The target is a bacterial universal stress protein, with this sequence: MTDYYKNILVPVDGSEQSYKAVDEAIRIARLNHAKLHVLTVKDINKYYGAVHKGIVETPGLDQLAQDILANSKDIIREQVEYETYEIAGKPKLRIVNFAEEEDKNIDLIVIGATGTDMFDRLLVGSTTNYVINHAPCNVIVIKK

The starting binder is a nanobody, numbered sequentially along its chain: EVQLVESGGGLVQAGGSLRLSCVASGITLSFGLVAWYRQPPGNERDWVATITLRSTEYADSVKGRFTVSRDNAKNTLYLQMNSLEPEDTATYYCWDYHGDIWGQGTLVTVSS

The two are predicted to dock like this:
Amino acid sequence: MTDYYKNILVPVDGSEQSYKAVDEAIRIARLNHAKLHVLTVKDINKYYGAVHKGIVETPGLDQLAQDILANSKDIIREQVEYETYEIAGKPKLRIVNFAEEEDKNIDLIVIGATGTDMFDRLLVGSTTNYVINHAPCNVIVIKK
Amino acid sequence: EVQLVESGGGLVQAGGSLRLSCVASGITLSFGLVAWYRQPPGNERDWVATITLRSTEYADSVKGRFTVSRDNAKNTLYLQMNSLEPEDTATYYCWDYHGDIWGQGTLVTVSS
Repeated sequence: MTDYYKNILVPVDGSEQSYKAVDEAIRIARLNHAKLHVLTVKDINKYYGAVHKGIVETPGLDQLAQDILANSKDIIREQVEYETYEIAGKPKLRIVNFAEEEDKNIDLIVIGATGTDMFDRLLVGSTTNYVINHAPCNVIVIKK
Repeated sequence: EVQLVESGGGLVQAGGSLRLSCVASGITLSFGLVAWYRQPPGNERDWVATITLRSTEYADSVKGRFTVSRDNAKNTLYLQMNSLEPEDTATYYCWDYHGDIWGQGTLVTVSS
């Protein structure tokens, strides 16, 4: 066993790929005796615009975040040490900022590609692409 | 291509029922938040109902009359509208949080 990684960040957005990222992060954490940090970001700027002149909370966003984290807990169970986080903001910015926090000591990000049904190539979503380019640590991207 | 397509709108008498559909392609509805909004003629777009992974929420004006559901196998969101009132006349839109995408809308007209 190598204890290369101590603190693994796993962003989750409720997509199938994000839950597959949780599965893979569990495997890596077991091999490294690492702690998982499971983060979901409530993107309060979606629906932003003309309907109500400014930032409008989307009804159900808090419940969605709670459901996403509950599903993640169901996947992790008691396999590894973990902690969950629910924050508001732009996902790409919050994920990178979370990884930069000195007291978290994040040394690996395991993140799903927000993929597409592309014929013979993988489309990496804008959040994942941003994280790859700006993260302060290694990033593993989980494909379909 | 990510796309949401609403259907099922039409003209209905007050007290009647309609079932709206929203079919998604290019994204999967089963893992996120999907909502119905409506825009009455000459008015702002109002929230109607939301379905998440485990729960549903409704605007007070439609509670007990409307039911949101989804069919994961068909990647389709539904809105069952019962006891329709003239105030329910609007263009109804589905919206997917994950993709931040709207459908084109389907018109519901409730006559008295």

Every structure and every change in binding described here is a computational prediction, unconfirmed by measurement.

Does the E57Y/W95Y mutant show enhanced predicted affinity over the starting design, our first reference? No, greatly diminished. In the reference, the binder's E57 in CDR2 only grazes target P59, G60 and Q63, while W95 in CDR3 rests against target K46 and Y47. The mutant has no reliable pose. Tyrosine may cover that patch less well than tryptophan, or be too bulky at 57, but the two effects cannot be separated.

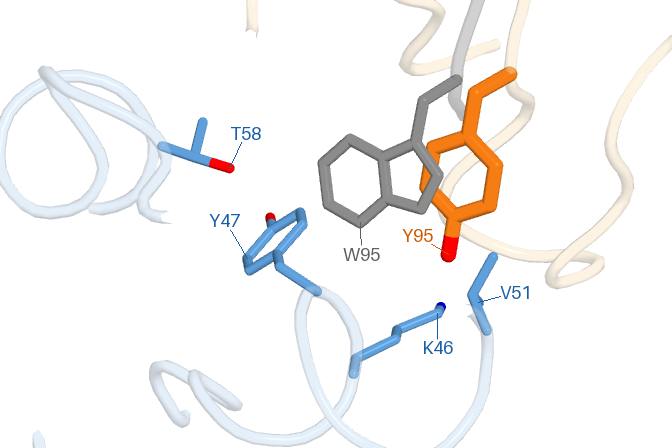
W95Y near target K46 and Y47, with the old side chain in gray, the new one in orange and target residues in blue. Throughout, dashed lines are the polar contacts of just the one model drawn; the discussion ignores those that don't recur across predictions.

In terms of predicted binding, is F31I an improvement or a regression? Neither; it performs on par, and the reference stays. F31 in CDR1 lies against target S15 and E16, whereas the smaller isoleucine just brushes target T116. Elsewhere the binder gains packing on target T58 and Y48 but loses a hydrogen bond to D67 and a salt bridge to D74. The aromatic ring at 31 appears dispensable.

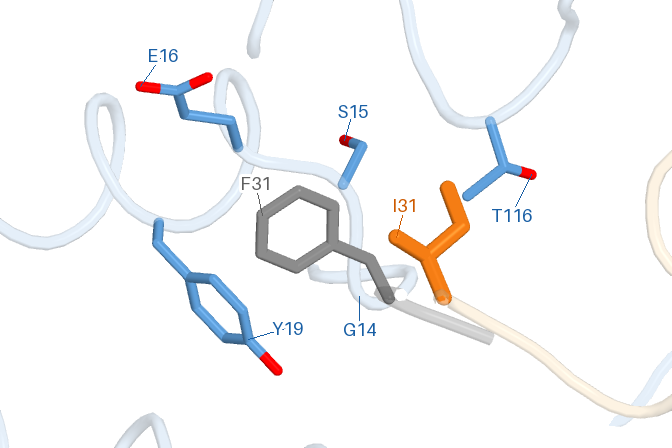
F31I with target S15, E16 and T116.

For modelled binding to the target, is G32M/E57S an upgrade or a downgrade? An upgrade, and it becomes the reference. G32 in CDR1 has no side chain and scarcely reaches target L64, while methionine extends to target loop residues G14 and T116. S57 makes no lasting contact. The pose shifts, bringing the binder's L33 against target L61 and its R54 against target N71. A flexible hydrophobic chain filling empty space is a plausible cause, though removing the glutamate may also contribute.

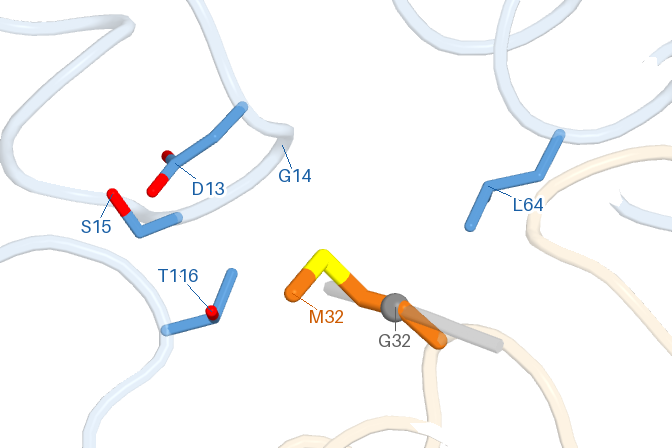
G32M with target G14, L64 and T116.

Is L53V/Y97D/G99L expected to bind more tightly than this new reference? No, far less tightly. L53 in CDR2 sits on L64, D67 and I68 of a target helix. Y97 in CDR3 contacts target K46 and L61 and hydrogen-bonds to the backbone of D43, while G99 has no regular partner. The mutant cannot be placed with confidence. Shortening one hydrophobic side chain and replacing an aromatic ring with a charge could both weaken packing, but no single mutation can be blamed.

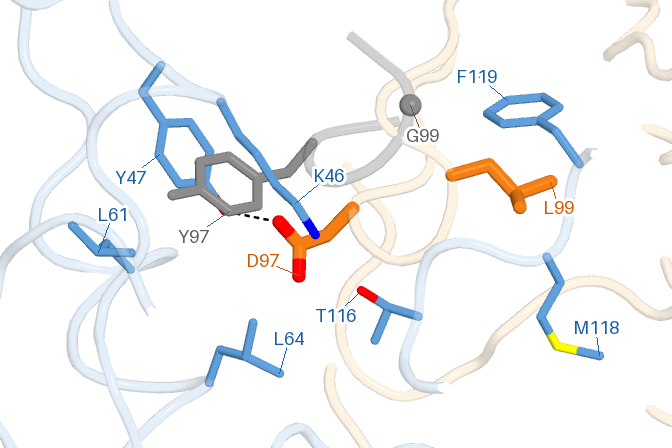
Y97D/G99L with target K46, Y47, L61, L64 and T116.

Does L29Y/R54K improve on the reference's predicted binding, or regress from it? It regresses. Position 29 in CDR1 has no stable target contact as either residue. R54 in CDR2 lies along target D67, A70 and N71, hydrogen-bonds to D67 and N71, and forms a salt bridge with D74. Lysine keeps the charge but retains only packing on D67, and the binder's T52 also loses its hold on target L64 and D67. Those losses may matter in this setting, although an indirect effect of L29Y is possible.

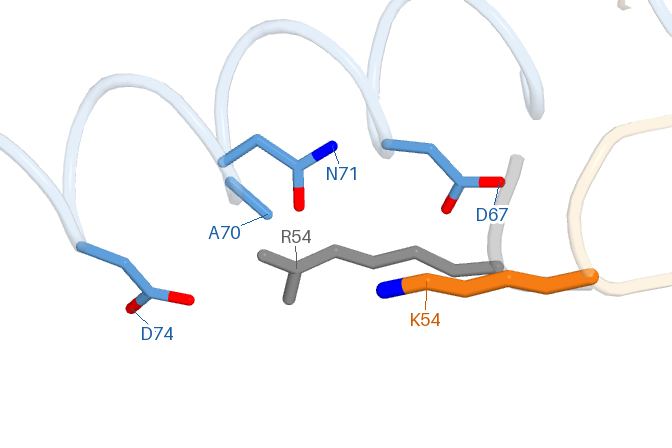
R54K with target D67, A70, N71 and D74.

Is L29G/S55Y/H98T a predicted upgrade or a downgrade for binding? A downgrade. Position 29 again makes no lasting contact, and T98 in CDR3 preserves the histidine's backbone hydrogen bond to target K46 and its packing on T116. In CDR2, Y55 lies against target Q63 and D67 but gives up the serine's hydrogen bond to Q63, while the binder's L53 loses contact with D67. The large ring may unsettle CDR2, or glycine may loosen CDR1.

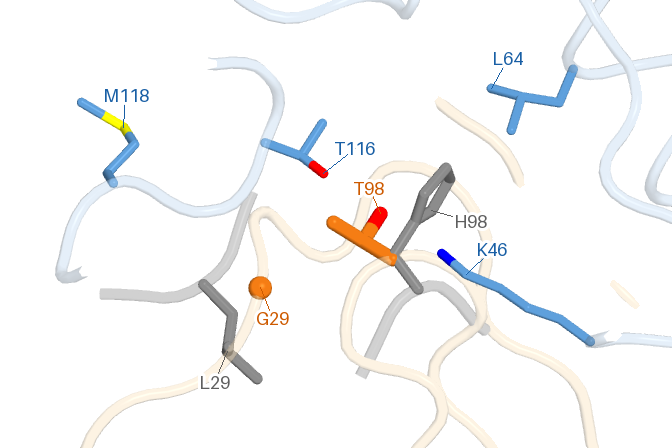
H98T/L29G with target K46, L64 and T116.

Does R54H alone enhance computed affinity over the reference? No, it diminishes it. Histidine touches only target D67, without the arginine's hydrogen bonds or its salt bridge to D74. Other CDR2 contacts with target P59, G60 and L64 disappear too. Being shorter and mostly uncharged, histidine seems a poor substitute beside these acidic residues.

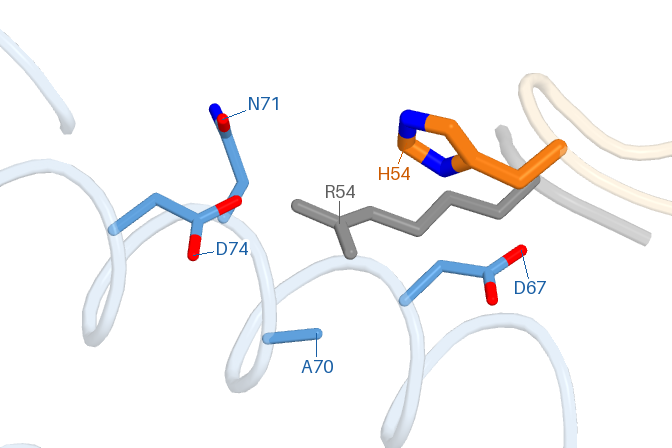
R54H with target D67, N71 and D74.

In predicted binding, is M32S/T52H/I101P an improvement or a regression? A large regression. In the reference, M32 reaches target G14 and T116, and T52 in CDR2 nestles against target G60 and L64 while hydrogen-bonding to D67. I101 in CDR3 has no consistent contact. No dependable pose emerges for the mutant. Serine removes hydrophobic reach, histidine may crowd the target helix and proline may bend CDR3, so several explanations remain open.

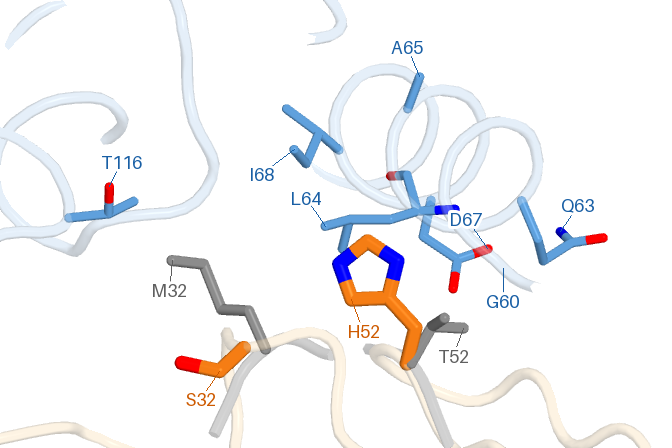
T52H/M32S laid onto the earlier design's pose, with target G60, L64, D67 and T116.

For expected binding, is T50S/L53F/R54K a step up or a step down? A large step up, and it becomes the reference. All three mutations lie in CDR2. F53 keeps the leucine's packing on target L64, D67 and I68 and extends it to N71, though a backbone hydrogen bond to D67 is lost. S50 gives up the threonine's hydrogen bond to the backbone of target P59, and K54 again only rests on D67. Elsewhere, the binder's M32 gains target I68 and its Y97 gains L64.

Broader hydrophobic coverage of the helix is the likeliest explanation, but no mutant isolates L53F. R54K has now appeared in both a loss and a gain, so the arginine's polar network is evidently not essential.

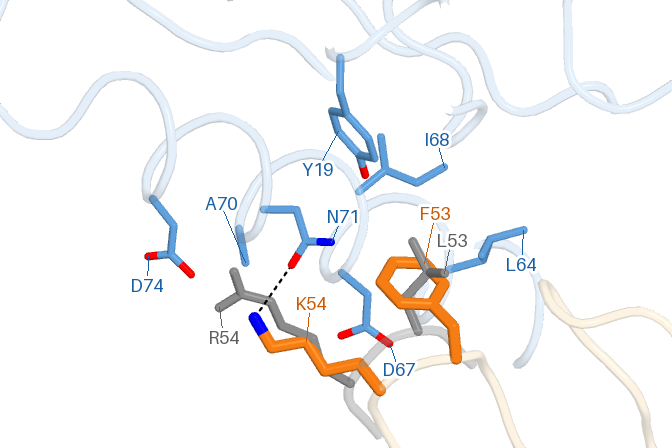
L53F/R54K with target L64, D67, I68, N71 and D74.

Does F53G/S55H/W95F show enhanced predicted affinity over the updated reference? No, sharply diminished. Glycine removes the ring that covers target L64, D67, I68 and N71. Histidine replaces a small serine that touches target Q63 and now hydrogen-bonds to D67, and phenylalanine offers less surface than W95 to target Y47. The mutant finds no credible pose, perhaps because several supports change at once.

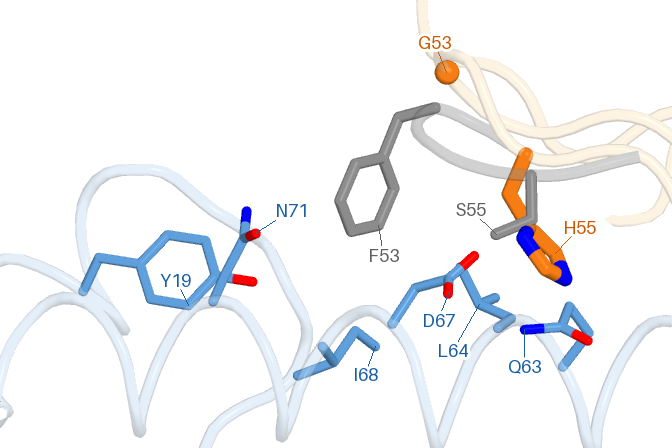
S55H/F53G laid onto the earlier design's pose, with target Q63, L64, D67 and I68.

Is L33F/S55D an improvement or a regression in modelled binding? A severe regression. L33 in CDR1 fits against target G60, L61 and L64, where a rigid ring may lack room. Aspartate at 55 would put a negative charge beside target D67, the serine's hydrogen-bond partner. With no trustworthy pose for the mutant, crowding and repulsion both remain conjectures.

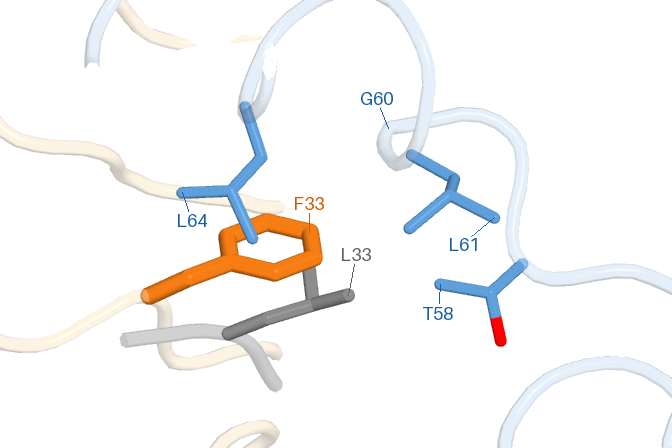
L33F with target G60, L61 and L64.

Is F53P/Y97I predicted to upgrade or downgrade binding? To downgrade it, by a wide margin. Both F53 and Y97 press aromatic rings against target L64, with F53 also covering I68 and Y97 covering K46 and L61. The replacements are nonpolar but smaller, and proline also constrains the CDR2 backbone. The mutant's position on the target is uncertain, which suggests that hydrophobicity without the matching shape is not enough.

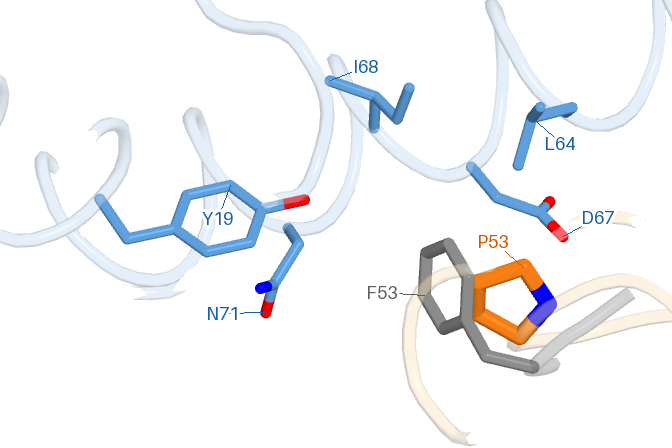
F53P with target L64, D67, I68 and N71.

Does D100S have higher predicted affinity than the reference? Yes, higher, and it becomes the reference. D100 in CDR3 touches target K46 but, despite their opposite charges, forms no salt bridge in the model. Serine keeps the contact and adds a hydrogen bond. In the binder's framework, Y37 gains a hydrogen bond to the backbone of target E57, and W102 gains packing on target Y47. A small neutral hydroxyl probably costs less to strip of water than a carboxylate, and may let the neighboring residues settle closer.

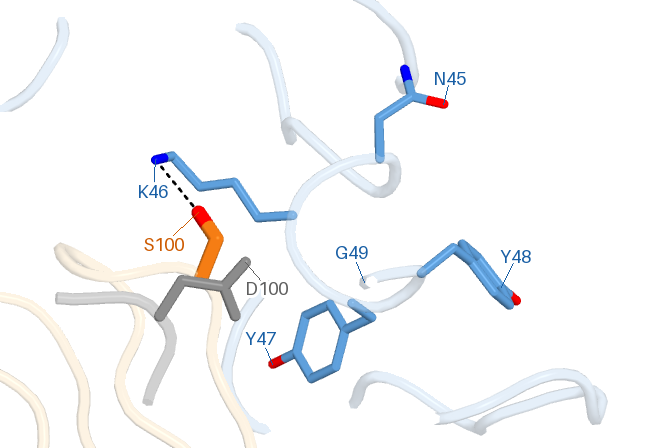
D100S with target K46, Y47 and Y48.

In terms of computed binding, is Y97M an improvement or a regression? A large regression. The tyrosine spans target K46, L61 and L64, whereas methionine reaches only L64. The binder's L33, Y37 and W95 also lose packing on target L64, Y47 and K46, respectively. The broad ring seems to brace this part of the interface, a reading consistent with the mutants that carry aspartate or isoleucine here.

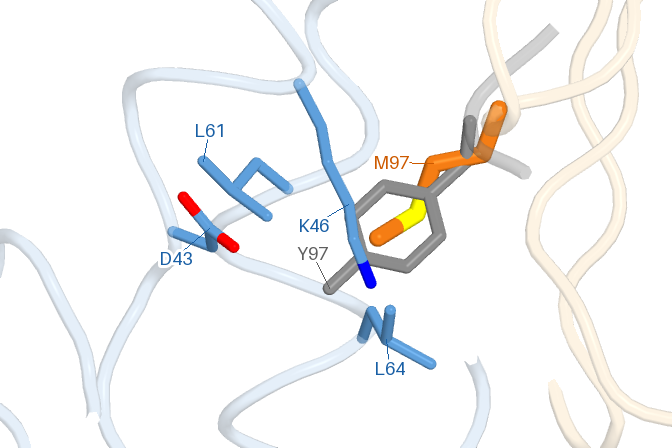
Y97M with target K46, L61 and L64.

For predicted binding, is T52V an upgrade or a downgrade? A steep downgrade. Valine is about the size of threonine but lacks the hydroxyl, and the hydrogen bond to target D67 disappears. The pose shifts, leaving V52 against target L64, D67 and I68 with a backbone hydrogen bond to N71. The binder's M32 loses target I68, and its Y37 loses target V56 and E57. The hydroxyl may help align the binder in this design, although the earlier F31I mutant lost the same bond without a predicted penalty.

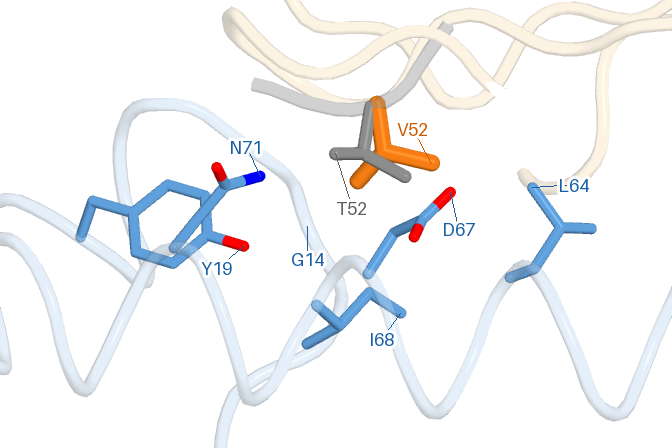
T52V, with the old binder laid onto the new pose, beside target L64, D67, I68 and N71.

The best design overall carries G32M/T50S/L53F/R54K/E57S/D100S. It is predicted to bind far better than the starting nanobody, with a confidently modelled interface, and has this sequence: EVQLVESGGGLVQAGGSLRLSCVASGITLSFMLVAWYRQPPGNERDWVASITFKSTSYADSVKGRFTVSRDNAKNTLYLQMNSLEPEDTATYYCWDYHGSIWGQGTLVTVSS

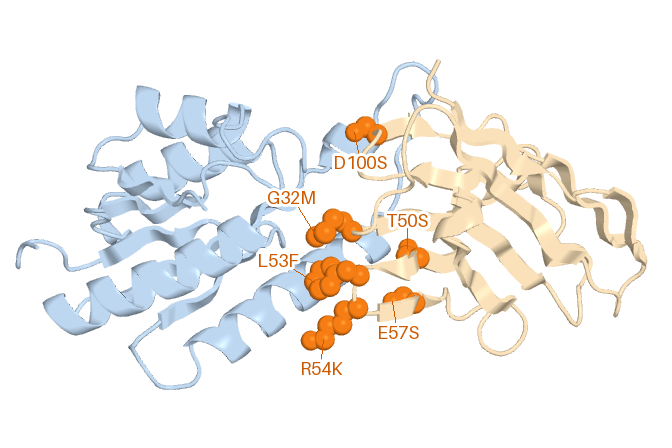
The whole final complex, with the target in pale blue, the binder in pale orange and the side chains that differ from the start as orange spheres.

The predictions favor a binder that wraps hydrophobic side chains around target L61, L64 and I68, using methionine at 32, leucine at 33, phenylalanine at 53 and tyrosine at 97. Of these, only Y97 is tested by a single mutation. Along the same helix, small hydroxyl residues at binder positions 52 and 55 suit target Q63 and D67, and a long positive side chain at 54 is the best-supported choice. Around target K46 and Y47, the models favor the binder's aromatic Y37, W95 and W102, with serine over aspartate at 100.

They argue most directly against replacing the ring at 97, removing the hydroxyl at 52 or placing histidine at 54. On weaker evidence from combined mutations, they also discourage shrinking 53 or 95, adding bulk at 33 or 55, and setting a negative charge beside target D67.